# Nanobody replacements against an SRPBCC domain protein

The target was an SRPBCC domain-containing protein from a Pyrinomonadaceae bacterium. Its site comprised a helical stretch, a β-strand and the loop connecting them.

Target sequence: MSRTVNVPLANLYKAVANEKSRSSWLPEVGLVVRKATAHKSMRVTWKDGKTSLEINFLPKGDAKSQVVVQHSKLPDAKAAAKMKTFWGKALDQLRKSLGG

Starting nanobody: EVQLVESGGGLVQPGGSLRLSCAASGRTSNTVAVGWYRQAPGKGRELVAGIKVSTGYRGYADSVKGRFTISRDNAKNTLYLQMNSLRPEDTAVYYCAFIISKTTSGEIVERIYWGQGTLVTVSS

Predicted starting complex, target first:
């Protein structure tokens, strides 16, 4: 699941990696950031303690950037479909929080 | 170097109440989230309730909404779980958890720290 946003890469990264900023569009508790590398990536254990997120950040010019979320280790196709819908909505909220 | 000690578990009848406490000591200054998890026999550990420290947002598992209340006393570095209207399916070992962040050279790493657990048994 990915979204392109009309903000510089640093702004997108902060909105995702900074815990306070992230809370405005992803109010989930129980996430553990295993590693976040500035302006590049985050590896996260999801709140279920079993599934994993790999989040990648890509520049798309000076005023645009892209976030890509991969949710792995989901147990079956039904869970994957549910989480695809969830991430679509969550990333739309992220884009809205950044002004488009 | 974070130590978490749970207390308050025990045997209670269905419909009863218990209050769990978790005393935290050591280096907790960069705590980003706190919560209670539980593990029933033969099942994985699941989040029951949590607090995001930066916003005060409280999240609950659907199975406990309206019955359980998480709270925190920052001055005493203590986390609480009030469990009301207990059911047999709430039977589990309950674990306190603190998620603590470190930032080094532009990298963020979080760790989850666990207590030893306190057993809650709900049985008639």
């Amino acid at each position: 699941m990915s979204r392109t946003v009309n903000v510089p890469l640093a702004n997108l990264y902060k909105a995702v990696a900074n815990e306070k900023s992230r809370s405005s569009w992803l109010p989930e508790v129980g996430l553990v950031v295993r590693k976040a590398t500035a302006h590049k990536s985050m590896r996260v254990t999801w709140k279920d303690g079993k599934t994993s997120l790999e989040i990648n950040f890509l520049p798309k010019g000076d005023a645009k950037s892209q976030v890509v979320v991969q949710h792995s280790k989901l147990p079956d196709a039904k869970a994957a479909a549910k989480m695809k819908t969830f991430w679509g909505k969550a990333l739309d909220q992220l884009r809205k929080s950044l002004g488009g | 170097e974070v130590q978490l000690v749970e207390s308050g578990g025990g045997l209670v009848q269905p419909g009863g109440s218990l209050r769990l406490s978790c005393a935290a000591s050591g280096r907790t200054s960069n705590t980003v989230a706190v919560g209670w998890y539980r593990q029933a026999p033969g099942k994985g550990r699941e989040l029951v309730a949590g607090i995001k420290v930066s916003t005060g947002y409280r999240g609950y598992a659907d199975s406990v909404k309206g019955r359980f209340t998480i709270s925190r006393d920052n001055a005493k570095n203590t986390l609480y779980l009030q469990m009301n209207s207990l059911r047999p399916e709430d039977t589990a070992v309950y674990y306190c958890a603190f998620i603590i962040s470190k930032t080094t050279s532009g990298e963020i790493v979080e760790r989850i720290y666990w207590g030893q657990g306190t057993l809650v048994t709900v049985s008639s």

Structures and binding outcomes alike were predicted in silico, not measured. Numbering is sequential along each chain and follows no antibody scheme. Each mutant was built on and compared with the working design, the best nanobody up to that point.

## 1. p.Gly59Gln

Gly59, in the binder's CDR2, only grazed target Val29. With glutamine, predicted binding was stronger, and the replacement was kept. Gln59 lay against Val29 and hydrogen-bonded to its backbone and to target Glu28, while binder Lys52 gained loop contacts. A long polar side chain probably reached partners that glycine could not.

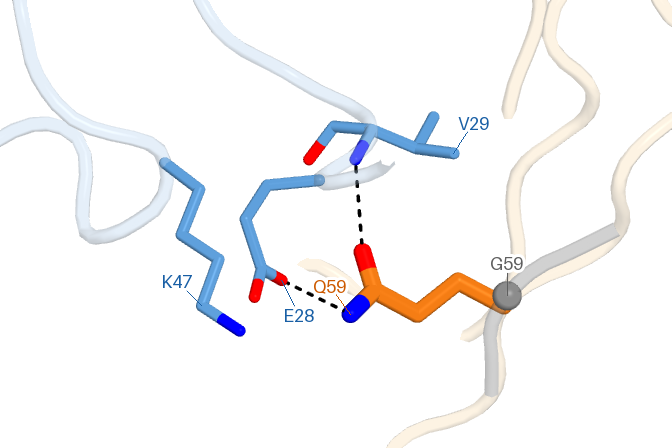
The p.Gly59Gln replacement, with the old residue in gray, the new in orange, and target Glu28, Val29 and Lys47 in blue. These views use one predicted model apiece and draw its polar contacts as dashes; only those that persist from model to model count as bonds in the text.

## 2. p.Ile99Val

Ile99, in CDR3, rested on target Gly30 and Val32. Valine was disfavored by the calculation. It kept the Val32 contact but lost Gly30, suggesting that isoleucine's extra carbon helped span the patch.

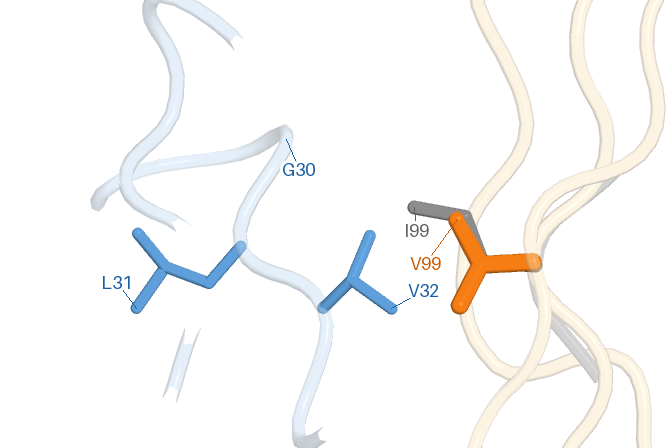
The p.Ile99Val replacement beside target Gly30, Leu31 and Val32.

## 3. p.Gln59Met

Binder Gln59 hydrogen-bonded to target Glu28 and the Val29 backbone. The methionine mutant was predicted to bind more weakly. It touched both residues but made neither bond, so glutamine's advantage probably depended on its amide as well as its length.

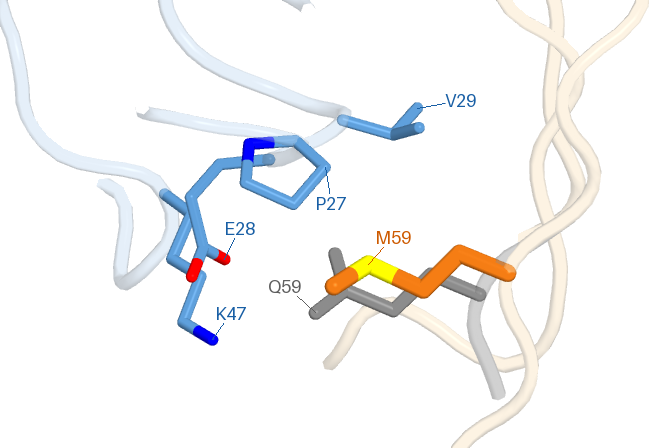
The p.Gln59Met replacement with target Pro27, Glu28, Val29 and Lys47.

## 4. p.Ile51Trp + p.Glu110Ile

Ile51, in CDR2, had only marginal contact with target Val29. Glu110, in CDR3, packed against target Val33 and hydrogen-bonded to its backbone through both main chain and side chain. The pair was computed to be highly unfavorable. The nanobody could not be placed reliably, leaving no contacts to interpret, and this mutant alone could not apportion the loss.

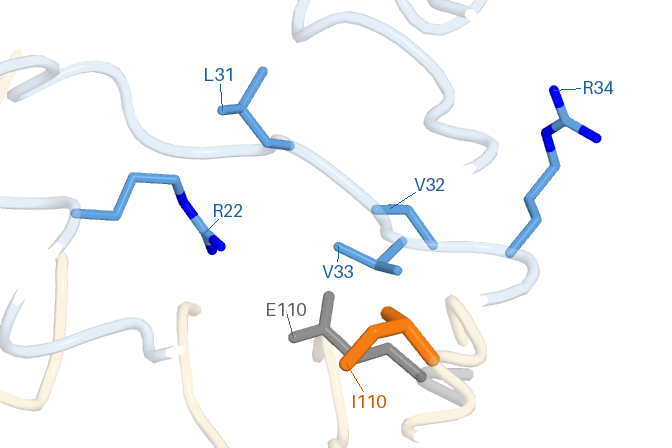
The p.Glu110Ile replacement near target Arg22, Val32, Val33 and Arg34.

## 5. p.Glu110Leu

Binder Glu110, the partner of target Val33, was now replaced alone. Predicted binding was far weaker, again without a trustworthy bound arrangement. Leucine's side chain cannot hydrogen-bond, so it may have left a polar backbone group on the target strand unsatisfied.

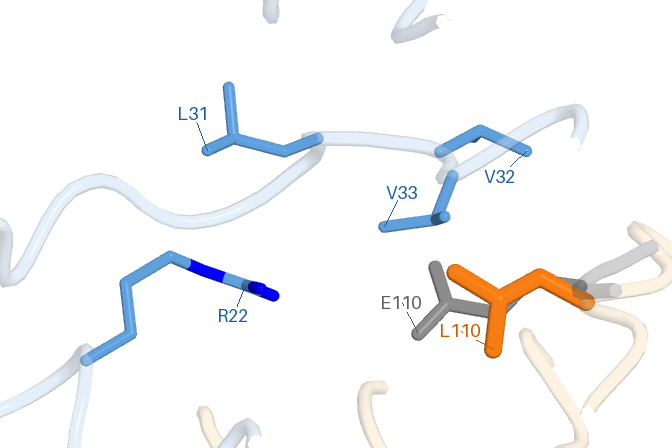
The p.Glu110Leu mutant overlaid on the earlier design's pose, with target Arg22, Leu31, Val32 and Val33.

## 6. p.Ile99His

Binder Ile99 covered target Gly30 and Val32. The predicted effect of histidine was strongly negative. His99 retained Gly30 and hydrogen-bonded to the target Leu31 backbone, but lost Val32. The new bond apparently did not repay the loss of nonpolar packing.

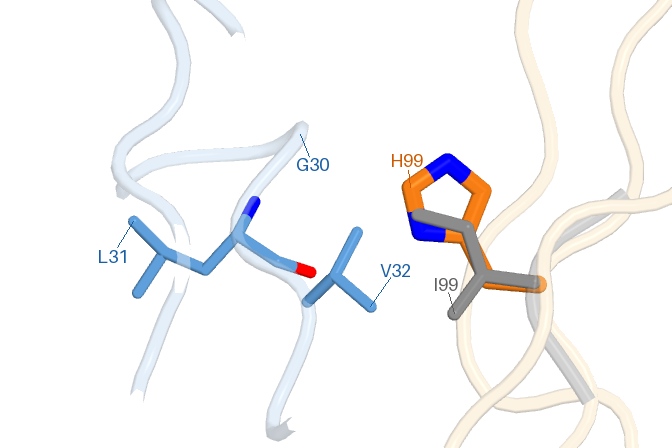
The p.Ile99His replacement facing target Gly30, Leu31 and Val32.

## 7. p.Ile108Val + p.Ile112Met

In CDR3, Ile108 sat against target Ala17 and Ala36 and paired with the Ala36 backbone, while Ile112 just brushed target Val32. The calculation strongly disfavored the double mutant. Val108 kept the backbone bond but lost the packing on both alanines, and Met112 settled onto Val32. The lost packing was a plausible cause, though this pair could not establish that.

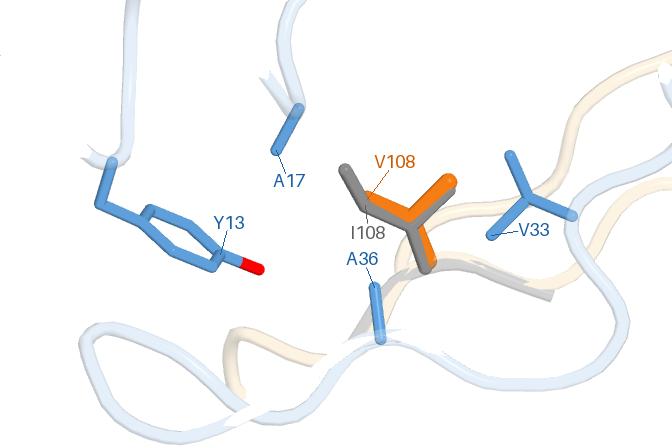
The p.Ile108Val replacement among target Tyr13, Ala17, Val33 and Ala36.

## 8. p.Glu107Gln + p.Glu110Tyr

Binder Glu107 formed a salt bridge with target Lys35, and binder Glu110 bonded to target Val33. This mutant was predicted to bind much more weakly, and its placement was too uncertain to read. Removing the charge pair, forcing a ring against the strand, or both could have been responsible.

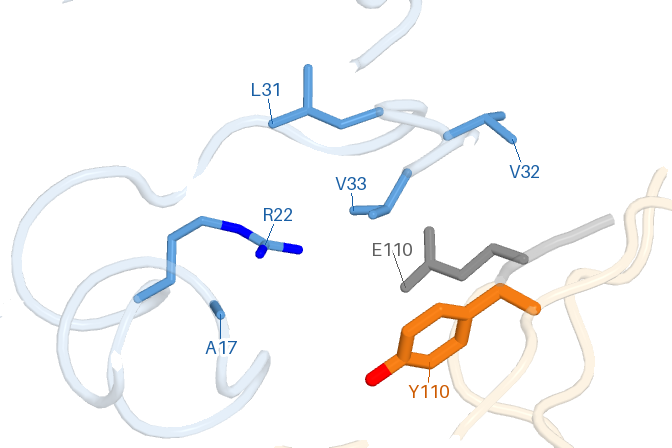
The p.Glu110Tyr replacement overlaid on the earlier design's pose, near target Ala17, Arg22 and Val33.

## 9. p.Ile108Val

Binder Ile108, which touched target Ala17 and Ala36, was shortened on its own. The result was computed to be very unfavorable. Only the backbone bond to Ala36 survived. Valine thus sufficed for a large loss without p.Ile112Met, probably because it could not reach these small target side chains.

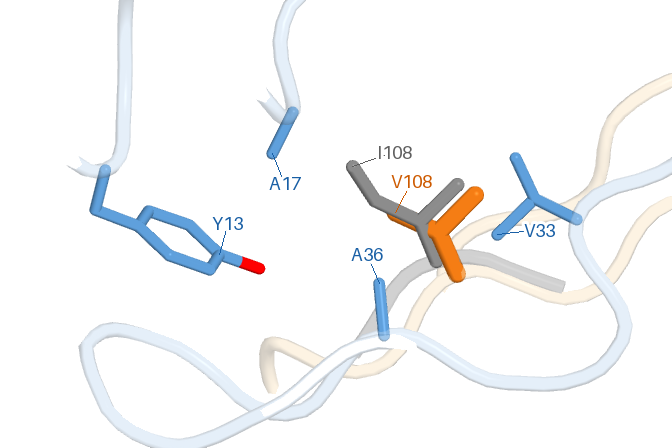
The p.Ile108Val replacement with target Tyr13, Ala17, Val33 and Ala36.

## 10. p.Ile108Leu

The same binder isoleucine, between target Ala17 and Ala36, was exchanged for its isomer. Predicted binding was weaker, though the drop was smaller than with valine. Leu108 kept the backbone bond and touched target Val33 and Ala36, but not Ala17. Both volume and branching seemed to matter.

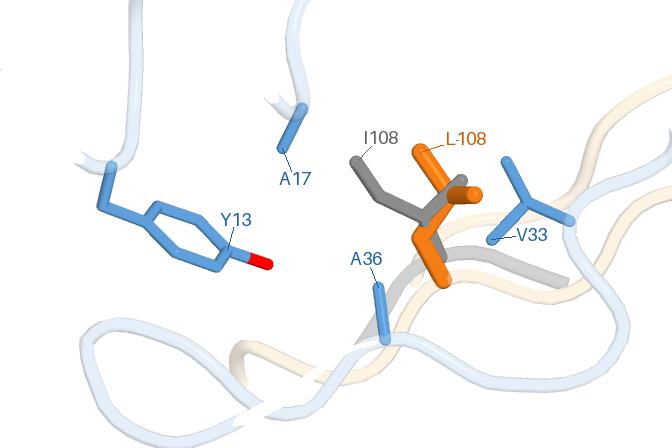
The p.Ile108Leu replacement beside target Tyr13, Ala17, Val33 and Ala36.

## 11. p.Glu110Gln

Binder Glu110 held target Val33 through packing and hydrogen bonds. Glutamine was favored by the calculation and joined Gln59 in the working design. It preserved those contacts and added a hydrogen bond to target Glu19, although binder Ser54 lost its own bond to that residue. An amide can donate hydrogen bonds as well as accept them, and probably suited this acidic neighbor better than a carboxylate did.

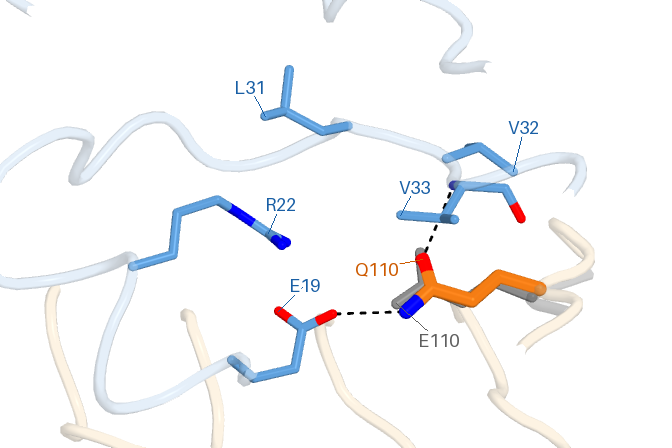
The p.Glu110Gln replacement near target Glu19, Arg22 and Val33.

## 12. p.Gln110Ile

Binder Gln110 linked target Glu19 and the Val33 backbone. With isoleucine, the predicted effect was sharply negative, and no dependable complex emerged. As with leucine, the likely problem was a hydrocarbon side chain facing groups that needed polar partners.

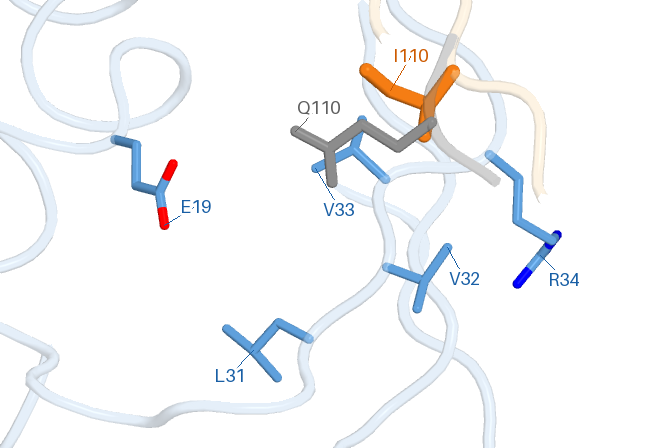
The p.Gln110Ile replacement with target Glu19, Val32, Val33 and Arg34.

## 13. p.Lys52Tyr

Lys52, in CDR2, formed a salt bridge with target Glu19 and touched Ser23, but lay near the target's positively charged Arg22. Tyrosine made predicted binding far weaker. Its ring contacted target Ser23, Pro27, Glu28 and Val29, with a hydrogen bond to the Glu28 backbone. However, the salt bridge disappeared and binder Ser54 lost its packing on the helix, so the bulky ring may have disturbed the seating of CDR2.

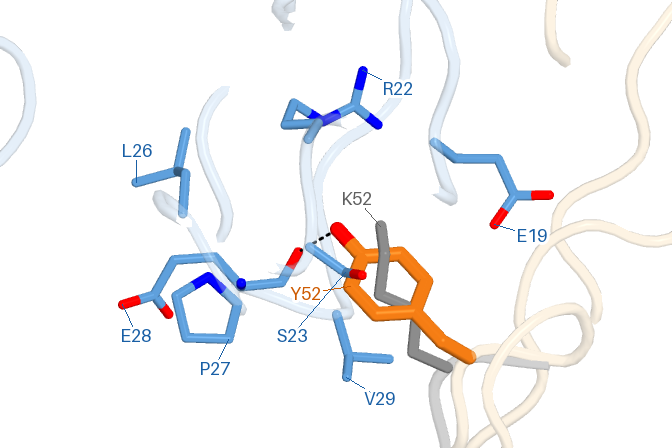
The p.Lys52Tyr replacement among target Glu19, Arg22, Ser23 and Leu26 through Val29.

## 14. p.Lys52Tyr + p.Gln110Asn

Binder Lys52 and Gln110 both engaged target Glu19, and Gln110 also bonded to target Val33. The combination was heavily disfavored by the calculation. Tyr52 made the same contacts as before. Asn110 kept the main-chain pairing and touched target Val32 and Val33, but lost glutamine's side-chain bonds, presumably for lack of reach. Since tyrosine alone was already very costly, asparagine's share remained unclear.

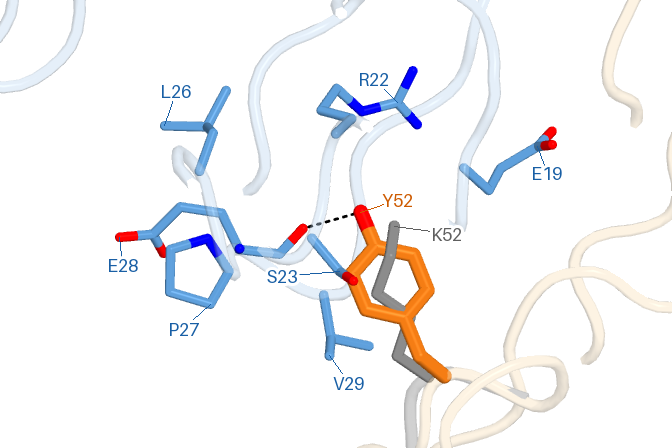
The p.Lys52Tyr replacement beside target Glu19, Ser23, Pro27, Glu28 and Val29.

## 15. p.Ser54Ala

Ser54, in CDR2, leaned on target Glu19 and Lys20. Predicted binding was essentially unchanged, and the working design retained serine. Alanine touched the same residues, suggesting that the hydroxyl contributed little in this background.

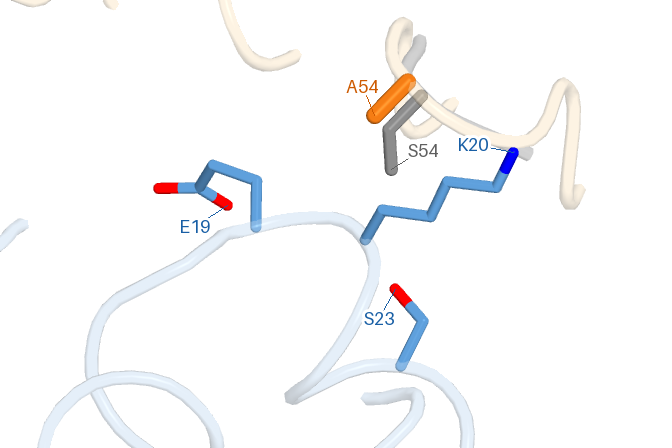
The p.Ser54Ala replacement with target Glu19, Lys20 and Ser23.

## 16. p.Lys52Leu + p.Gly106Glu

Binder Lys52 paired with target Glu19 close to Arg22, while Gly106, in CDR3, skimmed target Ala36 and Ala38. The mutant was predicted to bind more tightly, and both replacements were carried forward. Leu52 packed against target Val29, Glu106 made a main-chain bond with Ala38, and binder Ile108 regained contact with target Ala17.

Nonpolar packing and relief of repulsion from Arg22 may have offset the lost salt bridge, or CDR3 may have been better seated. The Ala38 bond did not require glutamate, since glycine had made it in the starting design. Neither replacement was tested alone, so neither could take the credit.

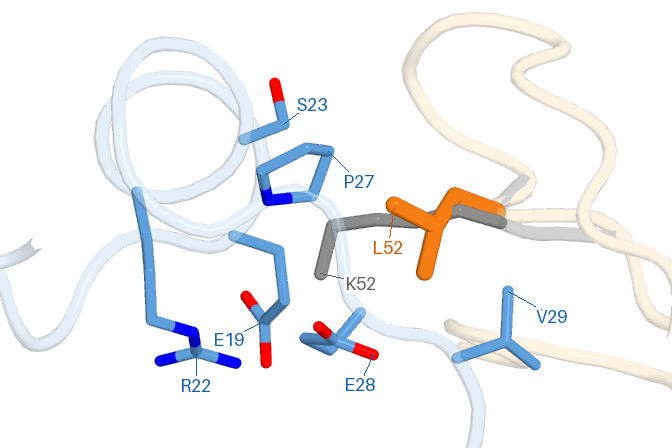
The p.Lys52Leu replacement near target Glu19, Arg22, Ser23 and Val29.

## 17. p.Leu52Tyr

Binder Leu52 rested on target Val29. Tyrosine was computed to be unfavorable, so leucine stayed. Tyr52 touched target Ser23, Glu28 and Val29 and bonded to the Glu28 backbone, gains that did not explain the outcome. With no salt bridge to lose this time, a poor fit of the ring was a possible common cause for the tyrosine results.

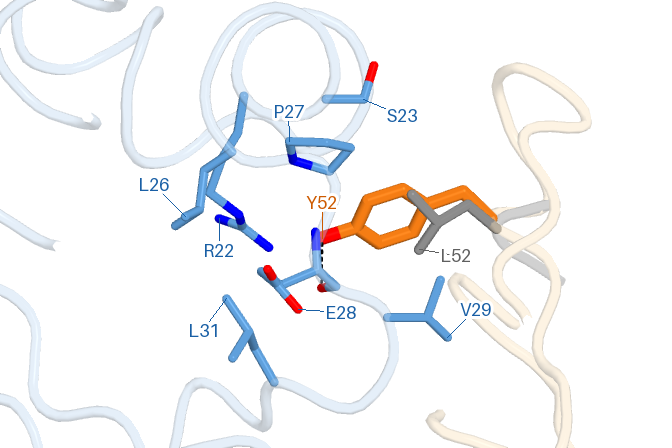
The p.Leu52Tyr replacement with target Arg22, Ser23, Glu28 and Val29.

## The final design and what the target wants

The best design carried p.Lys52Leu + p.Gln59 from the p.Gly59Gln replacement, together with p.Gly106Glu + p.Glu110Gln. Its predicted binding was far stronger than that of the starting nanobody, and its interface was modelled with confidence.

Final nanobody: EVQLVESGGGLVQPGGSLRLSCAASGRTSNTVAVGWYRQAPGKGRELVAGILVSTGYRQYADSVKGRFTISRDNAKNTLYLQMNSLRPEDTAVYYCAFIISKTTSEEIVQRIYWGQGTLVTVSS

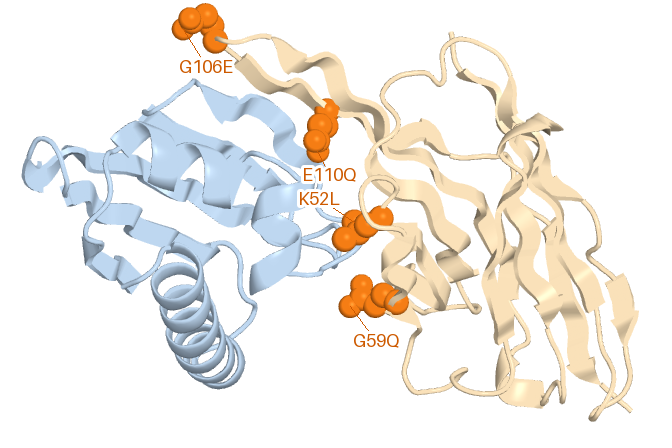
The final complex, with the target in pale blue, the binder in pale orange and the side chains that differ from the start as orange spheres.

The predictions favored a CDR3 running along the target strand, with binder positions 106, 108 and 110 bonded backbone to backbone with target Ala38, Ala36 and Val33. Binder position 110 did best with glutamine, long and polar enough to reach both the strand and target Glu19. Isoleucine was preferred at binder position 108, against target Ala17, Val33 and Ala36, and at 99, across target Gly30 and Val32. Binder Glu107 kept its salt bridge to target Lys35, though its value was never isolated.

In CDR2, the calculation favored an amide at 59 for target Glu28 and Val29. It also favored leucine at 52, at least alongside binder Glu106, while serine and alanine served about equally at 54. The predictions argued against hydrophobic side chains at 110, valine or leucine at 108, valine or histidine at 99, methionine at 59, and tyrosine at 52, even where those residues added contacts.